Client: The target is the cell division protein SepF.

Target sequence: MGLFSVGKKKKKDEVEEKVLKSDQIVFDSLTHDDDPYLTSLADQLKEGKPLILNFEPLDIDQANKVIAFLSGVVYAIEGDIVNVKEKVFMFASKDVYDDGSMEEFLKEIVE

Starting minibinder sequence: SILEEFEVFAAKYAAGIYDEVEEILEDEFDDFVEAIEEFLEAYDNRSEENEEEIEEKIDKFYKLYAKYVEKFLKRQ

This is the structural model for those sequences.
Amino acid sequence: MGLFSVGKKKKKDEVEEKVLKSDQIVFDSLTHDDDPYLTSLADQLKEGKPLILNFEPLDIDQANKVIAFLSGVVYAIEGDIVNVKEKVFMFASKDVYDDGSMEEFLKEIVE
Amino acid sequence: SILEEFEVFAAKYAAGIYDEVEEILEDEFDDFVEAIEEFLEAYDNRSEENEEEIEEKIDKFYKLYAKYVEKFLKRQ
Repeated sequence: MGLFSVGKKKKKDEVEEKVLKSDQIVFDSLTHDDDPYLTSLADQLKEGKPLILNFEPLDIDQANKVIAFLSGVVYAIEGDIVNVKEKVFMFASKDVYDDGSMEEFLKEIVE
Repeated sequence: SILEEFEVFAAKYAAGIYDEVEEILEDEFDDFVEAIEEFLEAYDNRSEENEEEIEEKIDKFYKLYAKYVEKFLKRQ
């Protein structure tokens, strides 16, 4: 089932306020690794929402737990992981990456 | 590479929770332990000659780990 973004070509509106399916991006700066929280992240991934997560606040043991858990989810949904910058990673299903608009969005965030 | 970073972190984390994984994977747990040990050993001895072997061991590990994660999520 392939659902599309609306296809508007406005950079600012895409970043700040989105109603498109792929635009339901979850942004978080991770400060804990509780199982209920990780389950909520996994549910959102499985619903097709991309996760853009900053791992910088986590210590290495917490980061390993979150990375391991989410990489298992991504593998199960045939998704992929992209390093946006330093300790910021995107987790998403393949559909999110296939239309090319997310690649342009990620370039603008890094700059 | 970004691939090797995530798989190594996942395998090492999984090796720290074998009691929980055994409860969930049951009969497949022994295969899971073997997959982790083989992946980590191949990774520790990595060279240009064994990259394909490492990729195969990663896939074997993730097939079992993803089963664990999915069953874990269903219990929540």

Consultant: Every structure and outcome here is a prediction, and none rests on measured binding.

Client: The first mutant is Y13R. In the binder's first helix, Tyr13 lies against the target's Asn64, Lys65 and Ala68. What does arginine do?

Consultant: It is expected to hurt. The mutant has no reliable bound pose, so its contacts are unknown. A positive charge may sit poorly beside the target's Lys65.

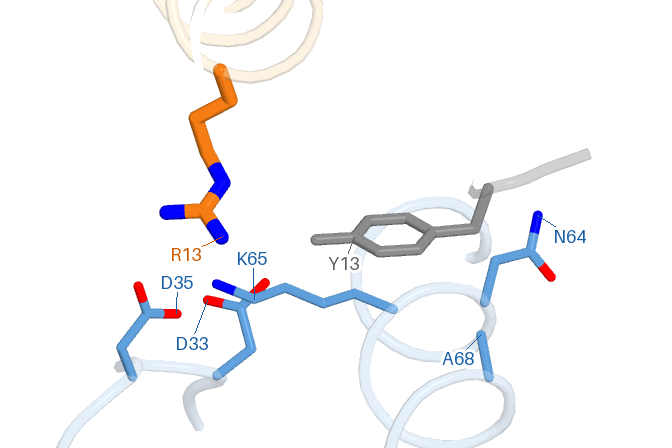
Y13R overlaid on the earlier pose, with the old side chain gray, the new one orange, and target residues including Asn64, Lys65 and Ala68 blue. Only one of the repeated predictions is pictured each time, with dashes for its possible hydrogen bonds; some don't hold up in repeat predictions, and the text doesn't count them.

Client: What about E4T? The binder's Glu4, in the same helix, makes no lasting contact with SepF.

Consultant: The prediction is essentially unchanged. Threonine makes no lasting contact either, which probably explains why. Glu4 stays.

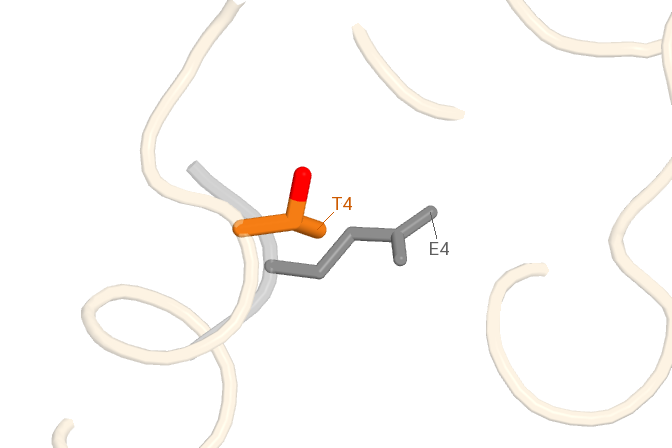
E4T, with no target residue near enough to show.

Client: In the binder's third helix, Leu73 touches the target's Thr39, Ala42 and Phe69. How does L73A fare?

Consultant: It is a predicted loss, and the binder's placement becomes uncertain. Alanine is probably too short to cover this largely nonpolar patch.

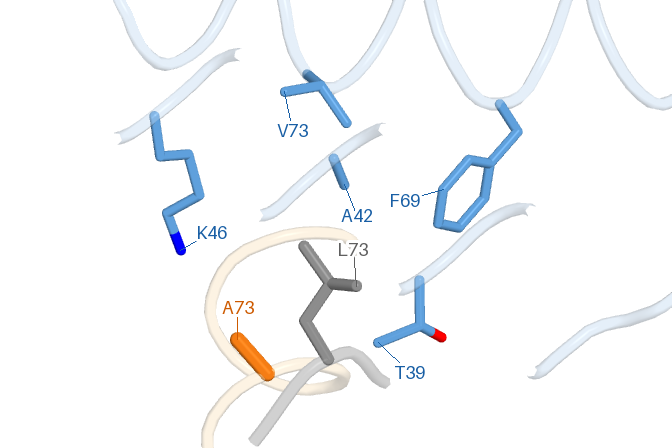
L73A overlaid on the earlier pose, near target residues Thr39, Ala42 and Phe69.

Client: One turn earlier, the binder's Val69 rests on the target's Phe69. What happens with V69E?

Consultant: This swap should hurt, by the prediction, and no clear pose emerges. Burying a carboxylate against an aromatic ring likely costs it water without supplying a partner.

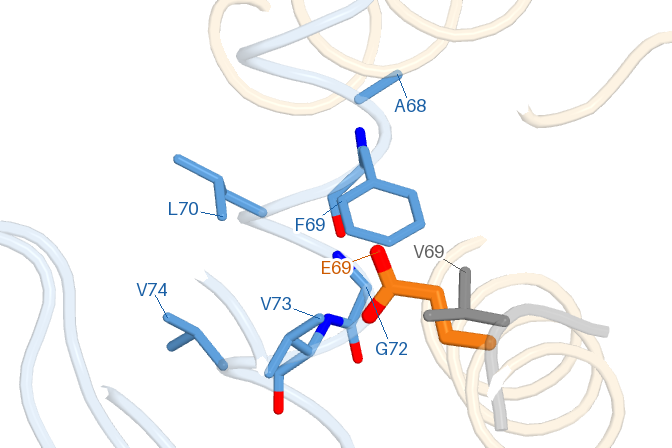
V69E overlaid on the earlier pose, near target residues Phe69, Gly72 and Val73.

Client: And Y65V? Tyr65, in the binder's third helix, lies over the target's Ala68 and Gly72 and hydrogen bonds to the backbone of that alanine.

Consultant: A loss is predicted, with no dependable pose. Valine's side chain cannot make the hydrogen bond, and probably covers these small target residues less well than a flat ring.

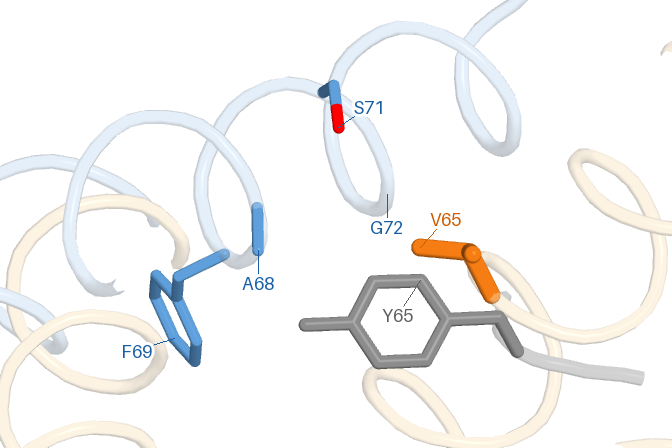
Y65V overlaid on the earlier pose, near target residues Ala68, Ser71 and Gly72.

Client: L73F puts a ring where the binder's leucine meets the target's Thr39, Ala42 and Phe69. What follows?

Consultant: It is expected to hurt, and the complex is left poorly defined. Since both alanine and phenylalanine fall short, the site seems to need leucine's size and shape as well as its nonpolar character.

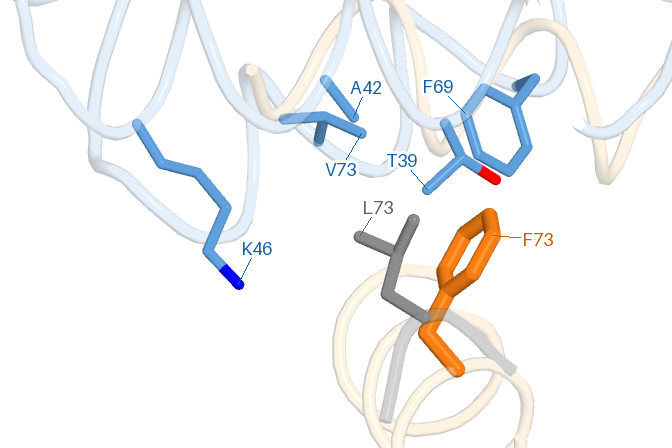
L73F overlaid on the earlier pose, near target residues Thr39, Ala42 and Phe69.

Client: What does Y13T do to the binder, whose tyrosine touches the target's Asn64, Lys65 and Ala68?

Consultant: It brings a predicted loss, without a trustworthy pose. Threonine is neutral, so charge alone cannot explain both swaps here. Its short, branched side chain may reach less far and suit the helix poorly.

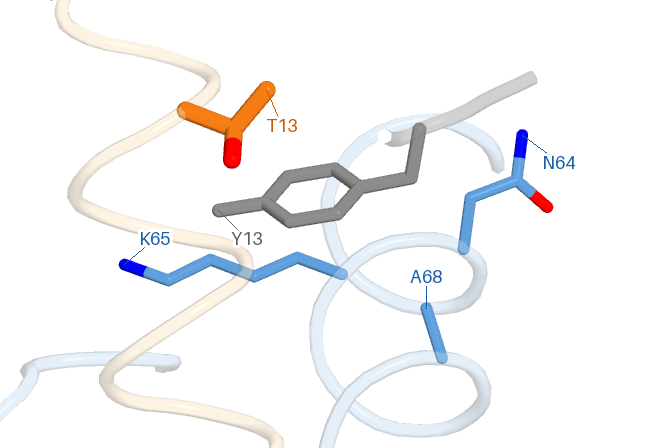
Y13T overlaid on the earlier pose, near target residues Asn64, Lys65 and Ala68.

Client: Phe6, in the binder's first helix, nestles among the target's Ile67, Ile81 and Phe89. How about F6M?

Consultant: Methionine is expected to hurt. The binder has no settled position, but a plausible reason is that a flexible chain fills this hydrophobic site between helix and strands less well than a rigid ring.

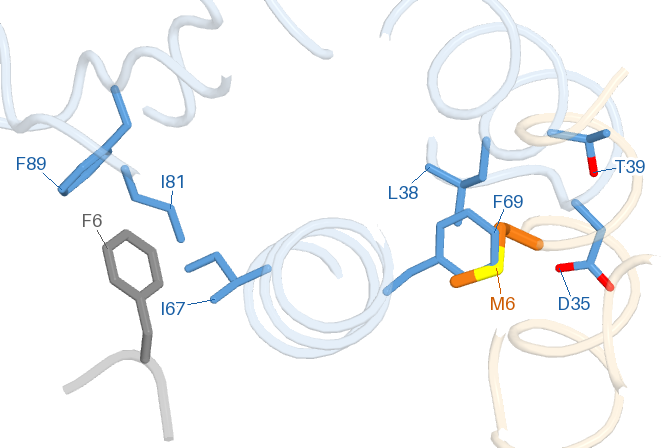
F6M overlaid on the earlier pose, with target residues including Ile67, Ile81 and Phe89.

Client: Gln76, in the loop ending the binder, touches the target's Thr39. What comes of Q76L?

Consultant: A predicted loss, with an uncertain pose and no clear explanation in the contacts. The starting sequence remains the best design so far.

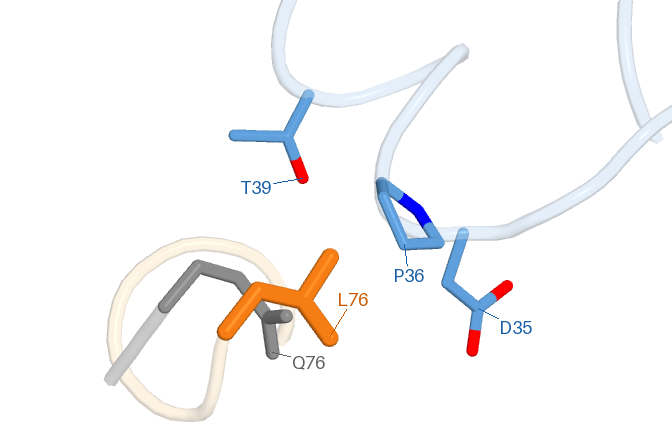
Q76L with target residues Asp35, Pro36 and Thr39.

Client: Glu7, in the binder's first helix, has no lasting contact with SepF. What does E7G do?

Consultant: It gives a large predicted gain and becomes the best design so far. Glycine makes no lasting contact itself, but the binder's Ile2 now reaches the target's Ile81 and Val82, and the binder's Leu3 meets the target's Ser71. The binder's Phe9 loses touch with the target's Asn64. Glycine usually destabilizes helices, yet removing bulk or charge here may let this helix settle better against SepF.

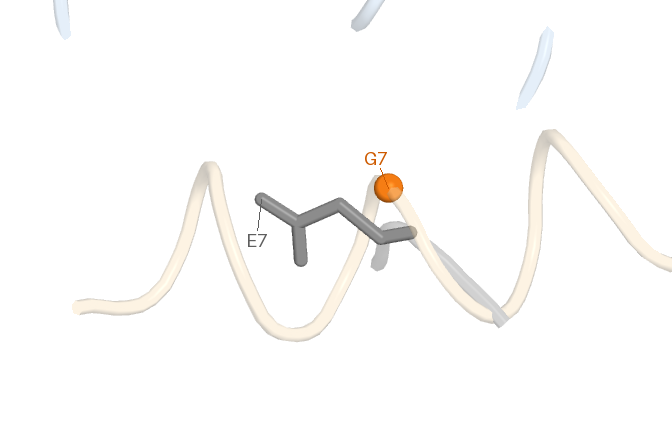
E7G, with no target residue near enough to show.

Client: With Gly7 kept, what about A66F? Ala66, in the binder's third helix, sits against the target's Tyr75 and Ala76.

Consultant: The swap is expected to hurt, so alanine stays. The ring touches the target's Val73 and Ala76, and nearby contacts rearrange. The target's Tyr75 loses binder positions 63 and 66 and lies against the binder's Leu3 and Asp59 instead, while Leu3 leaves the target's Ser71. The added bulk probably disturbs a close fit.

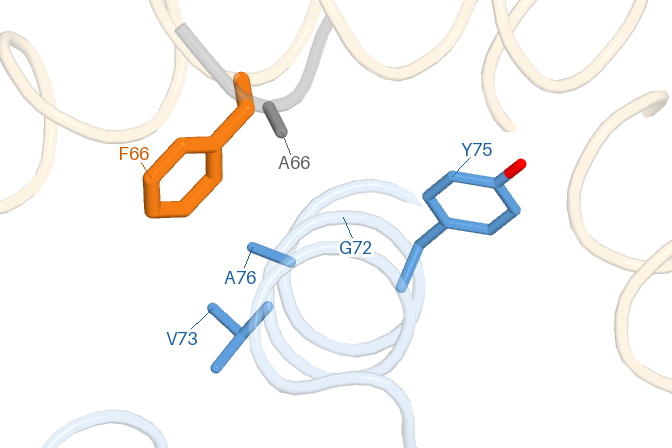
A66F with target residues Gly72, Val73, Tyr75 and Ala76.

Client: Further along that helix, the binder's Phe72 contacts the target's Asp35 and Phe69. How does F72W turn out?

Consultant: It is expected to help, and joins Gly7 in the best design so far. Tryptophan keeps the same partners, and its broader ring may cover them more fully. The binder's Gln76 loses its contact with the target's Thr39, which suggests that contact is dispensable.

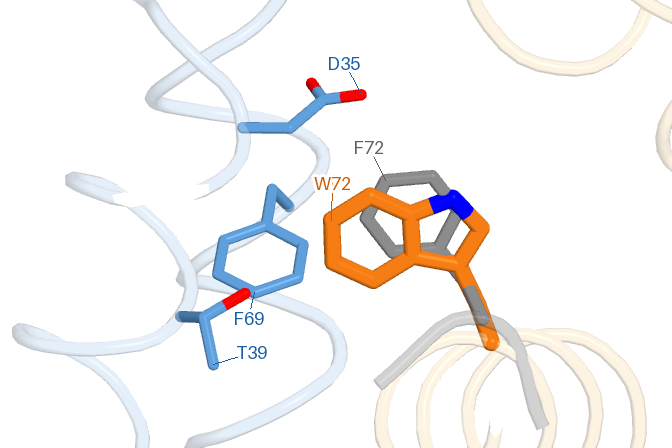
F72W with target residues Asp35, Thr39 and Phe69.

Client: In the first helix, the binder's Phe9 now touches only the target's Ile67. What about F9I?

Consultant: That is a predicted gain, and it is carried forward. Isoleucine keeps the target's Ile67 and restores contact with its Asn64. A more compact hydrophobic side chain may fit this stretch of target helix better.

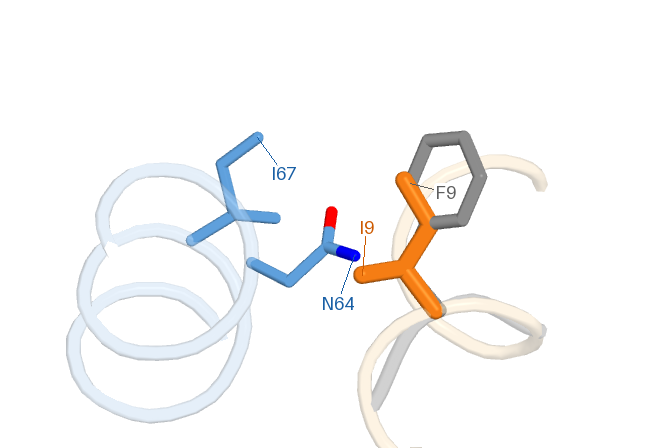
F9I with target residues Asn64 and Ile67.

Client: Asp59, in the binder's third helix, hydrogen bonds to the target's Tyr75. What does D59E change?

Consultant: Little in the predicted outcome, so aspartate stays. Glutamate keeps the bond and also leans on the tyrosine. Either carboxylate seems able to serve.

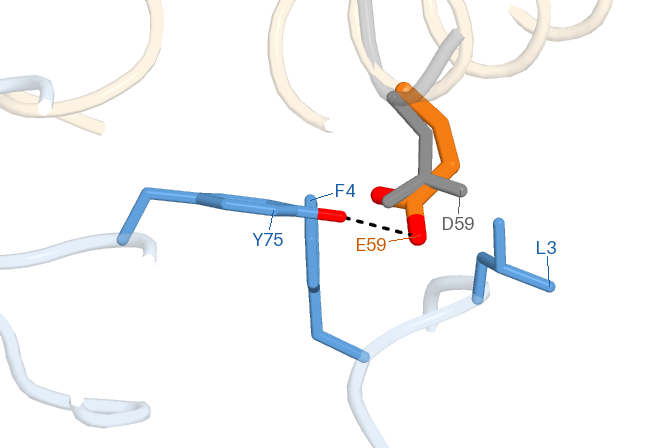
D59E with target residues Leu3, Phe4 and Tyr75.

Client: A turn along, the binder's Tyr62 lies against the target's Ser71 and Tyr75. And Y62F?

Consultant: The prediction comes out about level, and tyrosine is retained. Phenylalanine keeps both partners, although the binder's Leu3 slips off the target's Ser71. The hydroxyl appears to add little in this design.

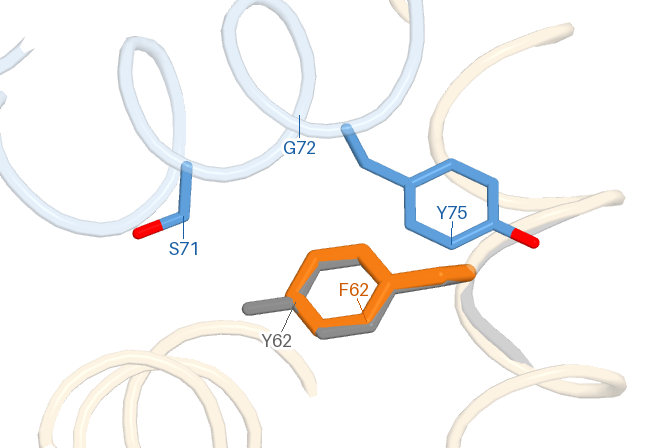
Y62F with target residues Ser71, Gly72 and Tyr75.

Client: The binder's Val69 now meets the target's Phe69 and Gly72. How does V69Y fare?

Consultant: It is a large predicted loss, with no reliable pose, so valine stays. Tyrosine is probably too big where the helices come close. Together with the glutamate mutant, this suggests a need for a compact, nonpolar side chain.

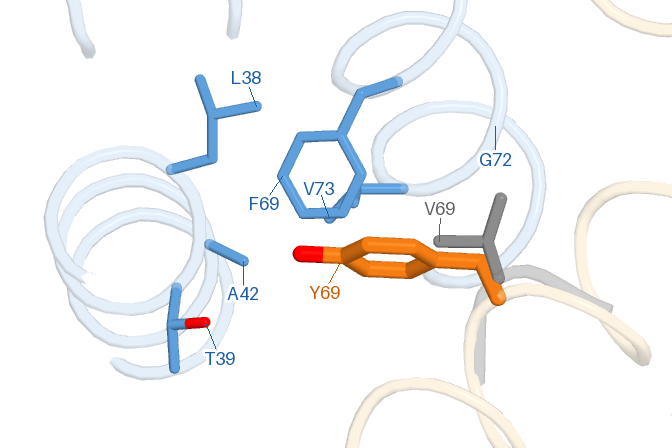
V69Y overlaid on the earlier pose, near target residues Phe69, Gly72 and Val73.

Client: What about Y13E? In the best design so far, the binder's Tyr13 touches the target's Lys65 and Ala68.

Consultant: It is expected neither to help nor to hurt much, and is not kept. Glutamate contacts the target's Asn64 and Ala68, and its charge may suit the nearby Lys65 enough to offset losing the ring. However, arginine and threonine were placed in the starting design, so the improved binder may simply be more tolerant.

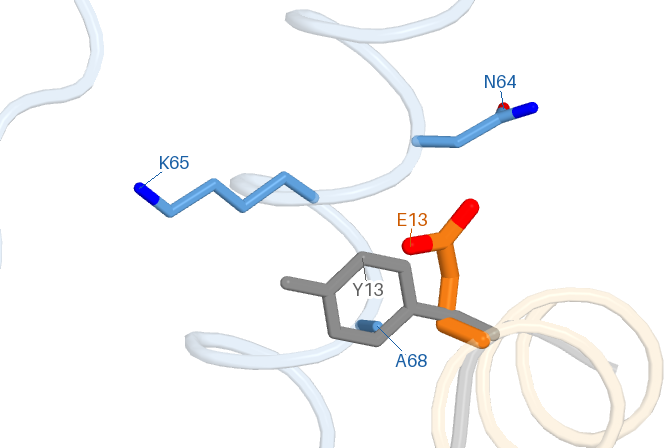
Y13E with target residues Asn64, Lys65 and Ala68.

Client: Ile2, early in the binder's first helix, rests on the target's strand residues Ile81, Asn83 and Phe89. What does I2T do?

Consultant: No appreciable change is predicted, and isoleucine stays. Threonine loses the target's Asn83 but keeps the other two, perhaps because it branches much as isoleucine does.

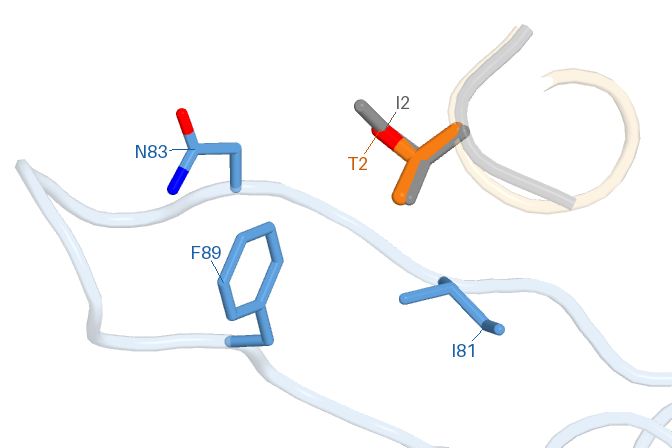
I2T with target residues Ile81, Asn83 and Phe89.

Client: Which design comes out best overall?

Consultant: The one carrying E7G, F9I and F72W, a large predicted gain over the start, with a confidently modelled interface.

Its sequence: SILEEFGVIAAKYAAGIYDEVEEILEDEFDDFVEAIEEFLEAYDNRSEENEEEIEEKIDKFYKLYAKYVEKWLKRQ

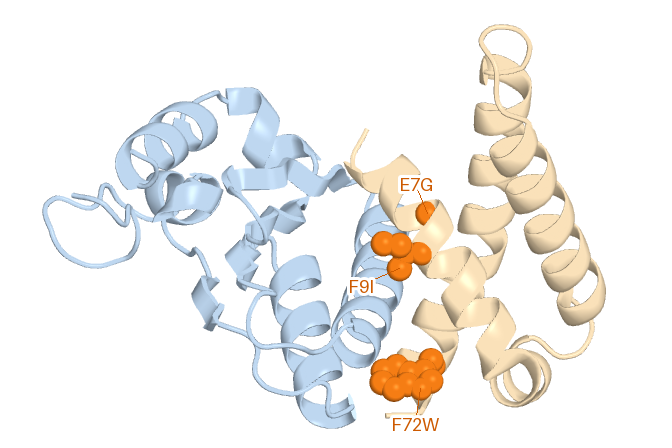
The whole final complex, with SepF pale blue, the binder pale orange and the swaps E7G, F9I and F72W as orange spheres.

Client: What does SepF want from a binder?

Consultant: The predictions favor two binder helices presenting a mostly nonpolar face to the target's helix from Asn64 to Ala76 and its neighbors. On the first, they favor an aromatic Phe6 among the target's Ile67, Ile81, Phe89 and Phe91, a compact hydrophobic Ile9, and Gly7, whose effect seems indirect.

On the binder's third helix, they favor Tyr65 with its ring and hydrogen bond, small residues at Ala66 and Val69, a broad ring at Trp72 and a medium aliphatic chain at Leu73. The last three all meet the target's Phe69.

Binder positions 2, 4, 59 and 62 tolerate the swaps tried, and position 13 accepts glutamate in the improved design. The predictions argue against bulk at 66 or 69, an acid at 69, shrinking or enlarging Leu73, losing the rings at 6 and 65 and, at least in the starting design, arginine or threonine at 13 and leucine at 76.